The target is the CipC-like antibiotic response protein from Aspergillus.

Target sequence: MTWFGDDHENAHHHKAVSEAQGHEGHLSHDAIGGAAAYEAMKKWQEHQAANGKPSDHAKAKEIGVGLATAAVTHLFETKGLNAIDRQKAEHRAKKDAEEAIARQY

Starting nanobody, numbered sequentially along the chain: QVQLVESVGGLVQPGDSLRLSCAASGPSSFILGMAWFRQVPGKEREFVSHIDLLGSGKYADSVEGRFTISRDSAKRTVYLQMNTLAPEDTAAYYCAATDLFDEENPDEDSFDSWGQGTLVTVSS

Folding the sequences together gives this model.
Amino acid sequence: MTWFGDDHENAHHHKAVSEAQGHEGHLSHDAIGGAAAYEAMKKWQEHQAANGKPSDHAKAKEIGVGLATAAVTHLFETKGLNAIDRQKAEHRAKKDAEEAIARQY
Amino acid sequence: QVQLVESVGGLVQPGDSLRLSCAASGPSSFILGMAWFRQVPGKEREFVSHIDLLGSGKYADSVEGRFTISRDSAKRTVYLQMNTLAPEDTAAYYCAATDLFDEENPDEDSFDSWGQGTLVTVSS
Repeated sequence: MTWFGDDHENAHHHKAVSEAQGHEGHLSHDAIGGAAAYEAMKKWQEHQAANGKPSDHAKAKEIGVGLATAAVTHLFETKGLNAIDRQKAEHRAKKDAEEAIARQY
Repeated sequence: QVQLVESVGGLVQPGDSLRLSCAASGPSSFILGMAWFRQVPGKEREFVSHIDLLGSGKYADSVEGRFTISRDSAKRTVYLQMNTLAPEDTAAYYCAATDLFDEENPDEDSFDSWGQGTLVTVSS
């Protein structure tokens, strides 16, 4: 089950952020938000494989928003992103995760 | 690796209340759930409470109705409000965190990060 293809903007953001360890002072909130959405949807896939797809679309959206928020927190703390607008990154991540989940329902 | 730091426990009397907190600090793993366990010396560590990504709490039968778990995701902190404490609640209390999203599995093996523990003593 593929949420973002290898050529999708968010897959590219995730790769760039993963490779940037302390060297990318120009990473944008869109790049962080996209990377977070990518990680969130990978965790979503793991959940579905273990527990099945939630039947309630509203609950699925809540899970997606929660995963996106957790992914942003993880990236900000592990990558030291003090210069990046966290609220904008979170907004992008939540939006992208909600949209990816909506395509399944 | 995240470090989990529990608040100072204490010595209390039967019927008292106590609130424990546990804060994540340092570079963190992907935290999707947090829990409290407790251990009486010479016994196996036992589950007390778990809070999932959505804020849903689960409790061991022995504490349900008396203990409440909550989470402040902005600070990555979990709390355990312990009311109506009894001598059998005396234990070392441990905070734990997991990067697995599983609402129905509070299995000790699911948690990859653990605090150092804090002692709660309820006088007999």

All structures and outcomes here were computed by structure prediction, and none was measured in an experiment.

## Mutant 1: F30P

Under F30P, predicted affinity for the target went down relative to the starting design. The binder's F30, in CDR1, had rested against target K43, A70, A71 and H74, and the proline mutant could not be docked reliably. Proline is short and constrains the backbone, so it probably could not cover that helical surface.

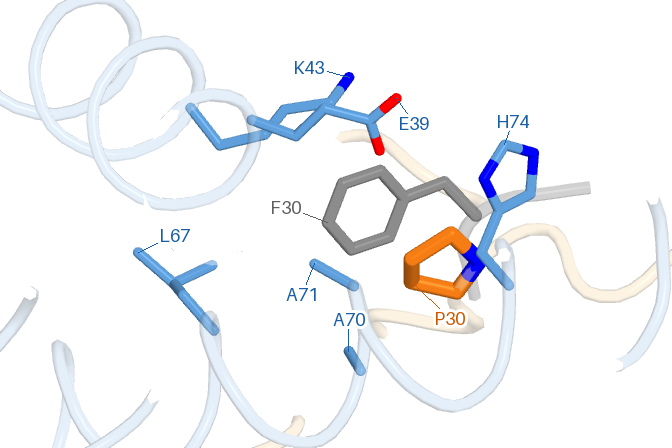
F30P overlaid on the earlier pose near target K43, A70, A71 and H74, with the old side chain gray, the new one orange and target residues blue. Each close-up shows one of several predicted models, with close polar atoms joined by dashes; a bond that most other predictions lack is treated as absent in the text.

## Mutant 2: F30E, D99E, F101R

With F30E, D99E and F101R, the binder was expected to bind less tightly. In CDR3, D99 had formed a salt bridge and a backbone hydrogen bond with target K43, while F101 lay against target H47 and I63. No dependable pose emerged. Replacing two aromatic rings with charges was plausibly costly, but the three effects could not be separated.

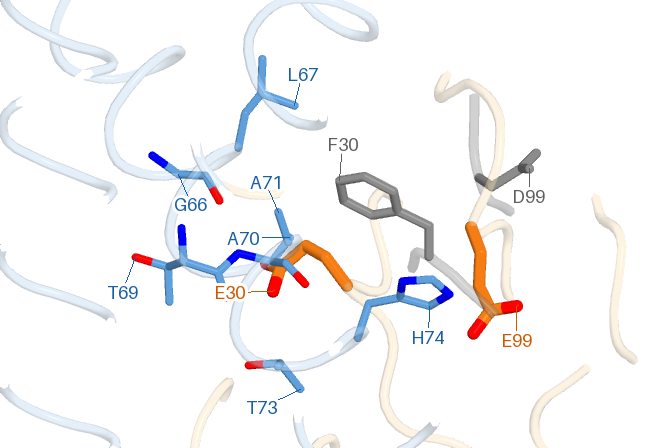
F30E and D99E overlaid on the earlier pose, with target L67, A70, A71 and H74.

## Mutant 3: S28R, L54F, F101Y

S28R, L54F and F101Y together appeared unfavorable to predicted binding. S28 in CDR1 had hydrogen-bonded to target E77, and L54 in CDR2 had nestled against target K59, E62 and I63. All three replacements added bulk at existing contacts, so crowding was a possibility, though the mutant's placement was too uncertain to tell.

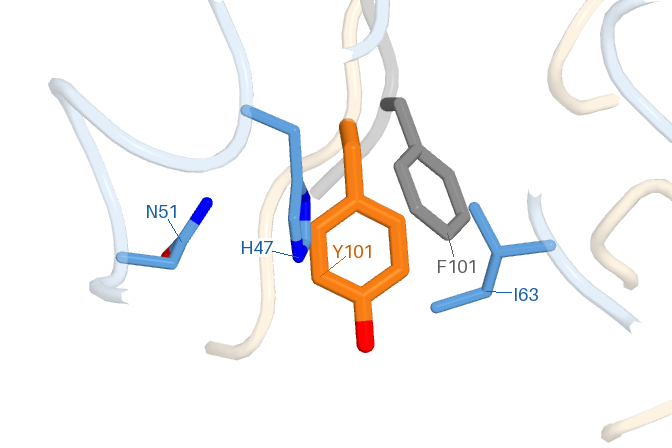
F101Y overlaid on the earlier pose, with target H47, N51 and I63.

## Mutant 4: F101D

Under F101D alone, computed affinity fell. The ring that had covered target H47 and I63 became a short carboxylate, and the complex lost its well-defined arrangement. Aspartate is expensive to desolvate and offers an isoleucine little, which suggested that this site needed nonpolar surface.

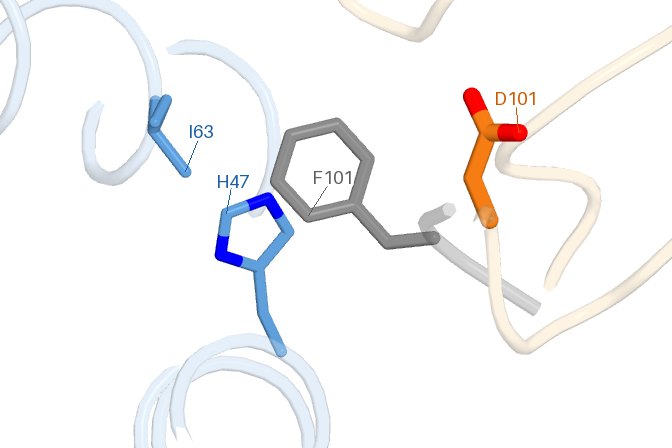
F101D with target H47 and I63.

## Mutant 5: E103L

With E103L, the binder was expected to bind about as tightly as before. This CDR3 glutamate had no persistent target contact, so there may have been little to lose. The mutant's pose was uncertain, however, and the starting design remained the current lead.

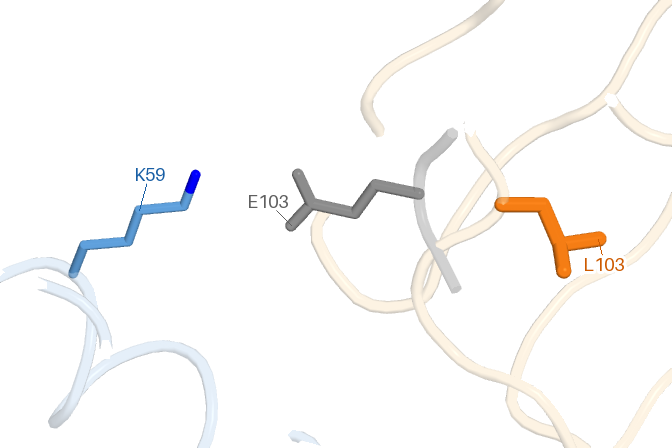
E103L overlaid on the earlier pose, with target K59.

## Mutant 6: P27Q, L32Y, L54S

The combination of P27Q, L32Y and L54S seemed to hurt predicted binding. In CDR1, P27 had only grazed target E77, whereas L32 sat against target K43 and L67. The mutant gave no trustworthy pose. Enlarging L32, shrinking L54 to a polar residue or freeing the backbone at P27 could each have contributed.

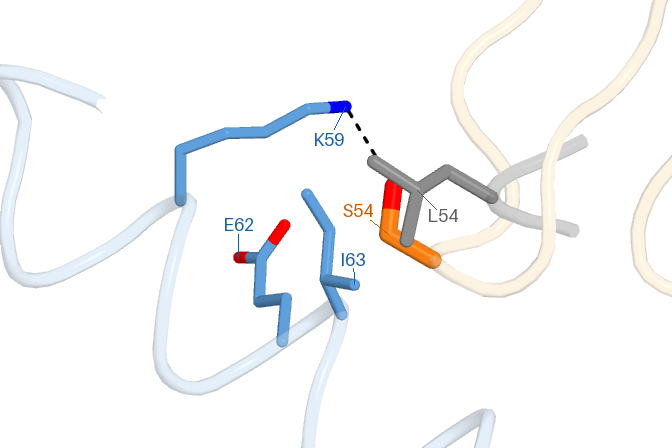
L54S with target K59, E62 and I63.

## Mutant 7: F30G

Under F30G, modelled affinity dropped. Glycine left no side chain to cover target K43, A70, A71 and H74, and the binder found no convincing position. Taken with the proline result, this argued that position 30 needed a substantial nonpolar side chain to reach the two small alanines.

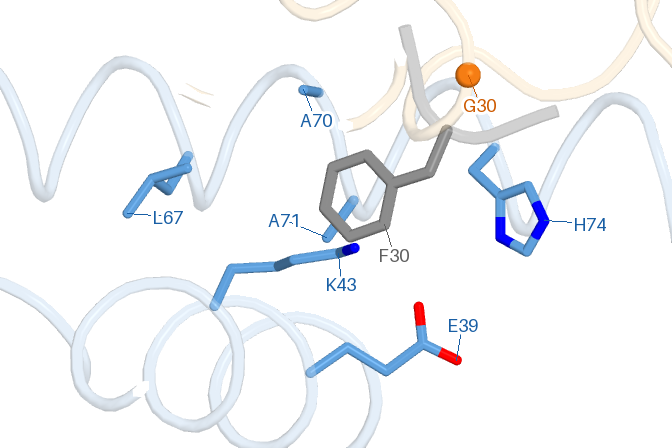
F30G overlaid on the earlier pose, with target K43, A70, A71 and H74.

## Mutant 8: L32F

With L32F, the binder was expected to bind less tightly. Leucine had fitted against target K43 and L67, and with phenylalanine the docking became unreliable. Since both residues are hydrophobic, the likelier problem was the size and flat shape of the ring.

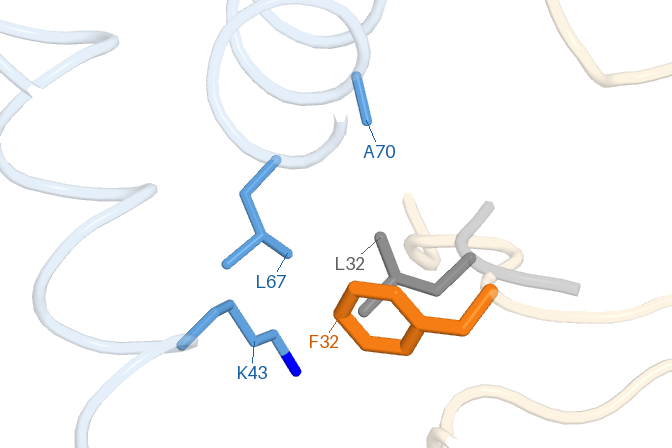
L32F with target K43, L67 and A70.

## Mutant 9: L54H, D99W, E103W

L54H, D99W and E103W, introduced together, appeared detrimental to predicted binding. The mutations removed the carboxylate that paired with target K43, put a polar ring where leucine had met target I63, and added bulk at a position without a steady contact. No credible pose resulted, and no single mutation could be blamed.

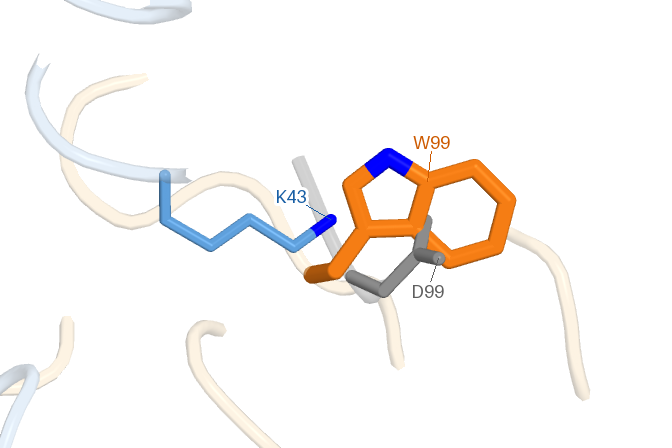
D99W overlaid on the earlier pose, with target K43.

## Mutant 10: S56D

Under S56D, predicted affinity rose, and this mutant became the current lead. Neither serine nor aspartate at this CDR2 position held a steady contact with the target, so direct contacts did not explain the gain. An effect on loop conformation or longer-range electrostatics was possible.

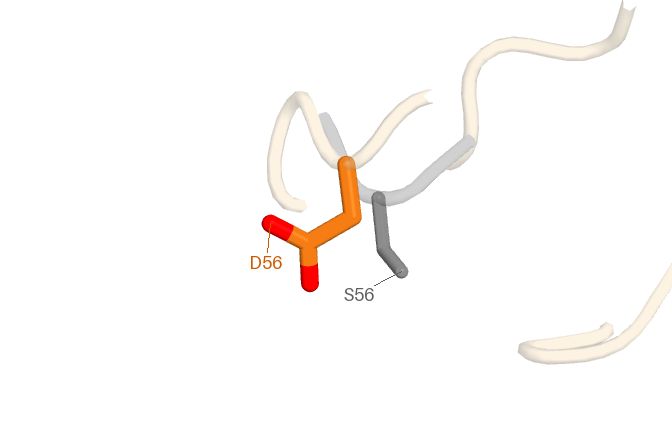
S56D, with no target residue near enough to be drawn.

## Mutant 11: S29Q, F30M, L53V

With S29Q, F30M and L53V added to the S56D lead, the binder was expected to bind more tightly, and all three were carried forward. Q29 brushed target H74 much as serine had. M30 kept the contacts with target K43, A70, A71 and H74, but not the one F30 had made with target E39 in the S56D lead. In CDR2, V53 met target G66 and L67 just as leucine had.

The framework contacts changed too. Binder S73 and A74 gained backbone hydrogen bonds to target T73 and R86, respectively. Binder R76 lost its contact with target T73 and its salt bridge to target E77, and binder E103 lost a salt bridge to target K59 that the S56D lead had shown. A flexible methionine and a smaller valine may have let the nanobody settle differently, but the credit belonged to the set.

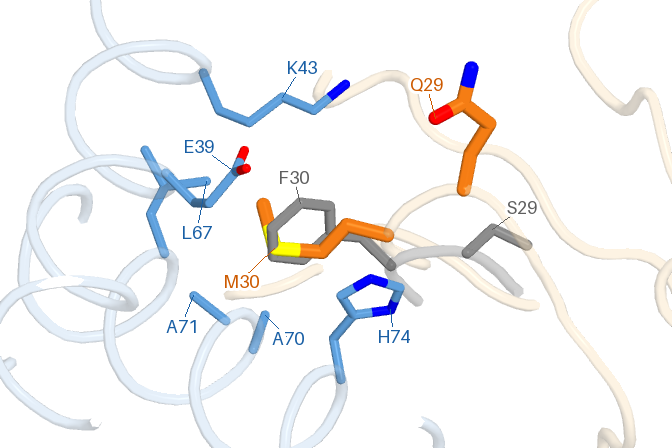
F30M and S29Q with target E39, K43, A70, A71 and H74.

## Mutant 12: D102W

D102W, placed in the current lead, seemed unfavorable to predicted binding. The CDR3 aspartate had made no lasting target contact, and tryptophan reached target N51. Meanwhile, binder M30 lost touch with target A70. The new peripheral contact may have come at the expense of the central fit.

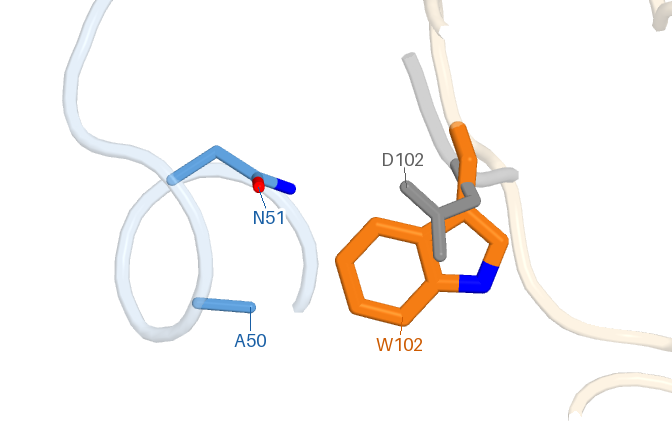
D102W with target A50 and N51.

## Mutant 13: L32F

Under L32F, now in the current lead, computed affinity fell sharply. Leucine had still been lodged against target K43 and L67, and phenylalanine again left the pose unresolved. The changes at nearby positions had apparently made no room for a ring.

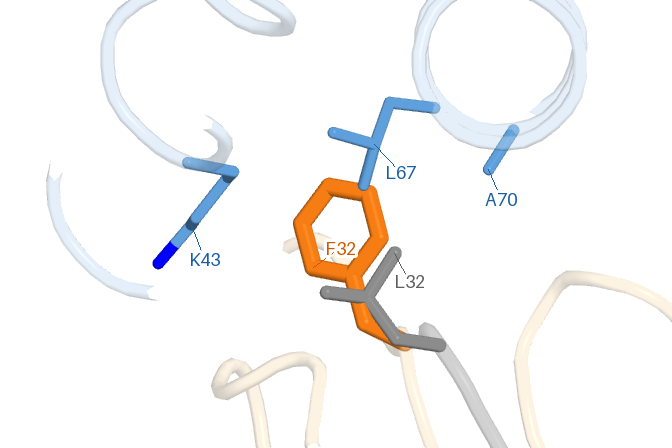
L32F with target K43, L67 and A70.

## Mutant 14: L54A

With L54A, the binder was expected to bind less tightly. Alanine still touched target E62 and I63, though with less surface than leucine. Binder D52 and D56 gained salt bridges to target K59, but D56 also came close to the like charge of target E62. The framework hydrogen bonds to target T73 and R86 disappeared, as did the salt bridge from binder D99 to target K43. Leucine may therefore have acted as a spacer that kept the rest of the interface aligned.

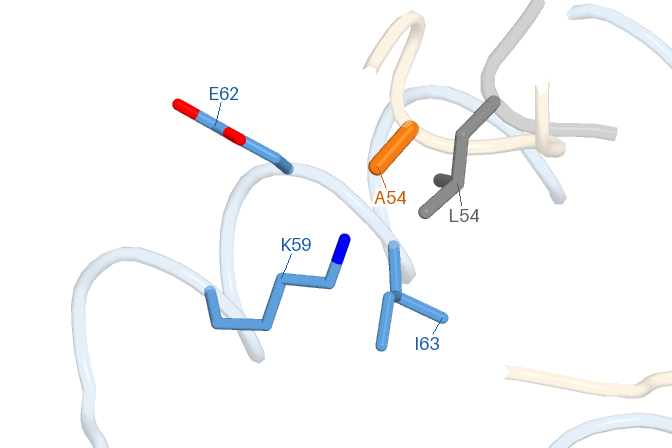
L54A with target K59, E62 and I63.

## Mutant 15: M30V, L32A, D99M

M30V, L32A and D99M together appeared strongly unfavorable to predicted binding. All three original residues had contacted target K43, with M30 and L32 also covering the neighboring nonpolar patch. The mutant could not be placed with confidence. Shortening both hydrophobic side chains while removing the salt bridge probably stripped too much from one site, though their separate costs were unknown.

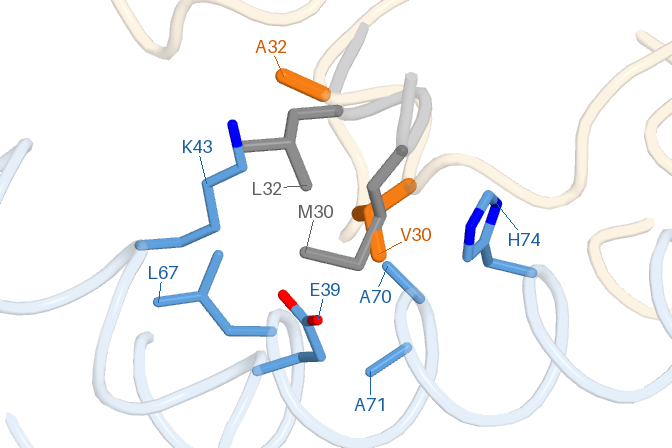
M30V and L32A overlaid on the earlier pose, with target K43, L67, A70, A71 and H74.

## Mutant 16: G55N

Under G55N, modelled affinity increased, and the mutant became the current lead. Neither residue at this CDR2 position engaged the target steadily, and the only contact change was that binder V53 no longer met target L67. That did not account for the improvement. Asparagine tolerates many of the turn conformations glycine adopts while being less flexible, so it may have steadied the loop.

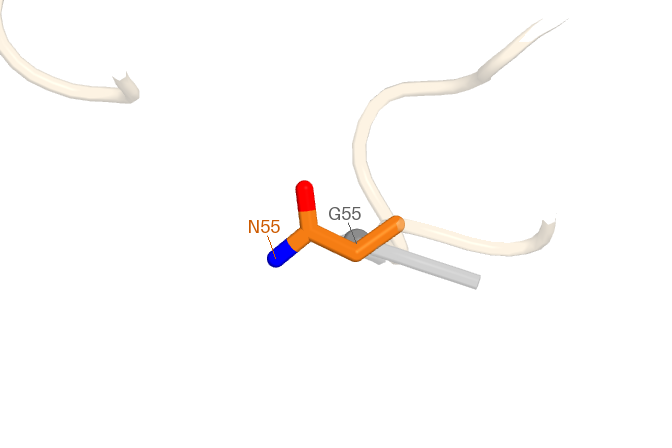
G55N, with no target residue close enough to be drawn.

## Mutant 17: F101L

With F101L, the binder was expected to bind less tightly. Leucine kept the contacts with target H47 and I63 and even added target L67. Hydrophobicity alone was apparently insufficient, and phenylalanine's broad face may have suited the histidine and isoleucine better.

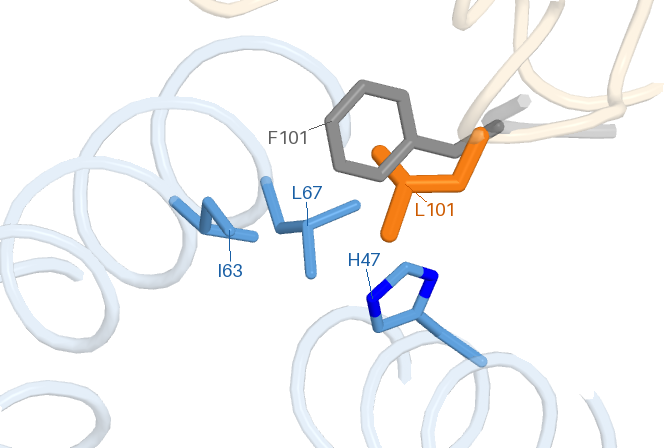
F101L with target H47, I63 and L67.

## Mutant 18: L32F

L32F, placed in the lead carrying G55N, seemed highly unfavorable to predicted binding. Once more, replacing the leucine against target K43 and L67 left no reliable pose. The same direction in three backgrounds pointed to a steric limit at this site.

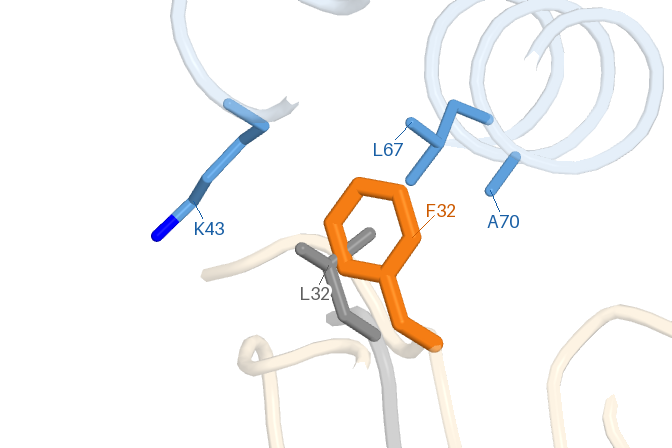
L32F with target K43, L67 and A70.

## What the target wants

The best design was mutant 16, which carried S29Q, F30M, L53V, G55N and S56D. It was predicted to bind far better than the starting nanobody, although its modelled interface was only moderately confident.

Final sequence: QVQLVESVGGLVQPGDSLRLSCAASGPSQMILGMAWFRQVPGKEREFVSHIDVLNDGKYADSVEGRFTISRDSAKRTVYLQMNTLAPEDTAAYYCAATDLFDEENPDEDSFDSWGQGTLVTVSS

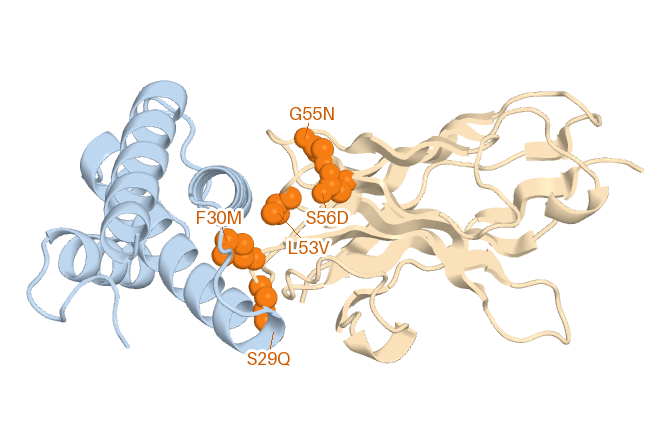
The final complex, with the target pale blue, the binder pale orange and side chains that differ from the start as orange spheres.

The predictions favored closely fitted nonpolar side chains against the target's helices. Binder position 30 needed a sizeable one over target K43, A70, A71 and H74. Methionine served there in the final design, where it also reached target E39, although it was never tested alone. Leucine was preferred at position 32, against target K43 and L67, and at position 54, against target E62 and I63. Phenylalanine was preferred at position 101, against target H47 and I63.

Around this core, binder D99 paired with target K43, V53 touched target G66, and R76 lay against target E77. Binder S73 and A74 made backbone hydrogen bonds to target T73 and R86. Every mutant that replaced D99 fared worse, always alongside other mutations, so keeping it was the cautious choice. The predictions also favored N55 and D56 in CDR2, despite their lack of steady target contacts.

The changes to avoid, by these predictions, were glycine or proline at binder position 30, an aromatic ring at 32, truncation at 54, aspartate or leucine at 101, and tryptophan at 102. An extra contact or salt bridge did not by itself improve predicted binding, particularly when the existing fit was disturbed.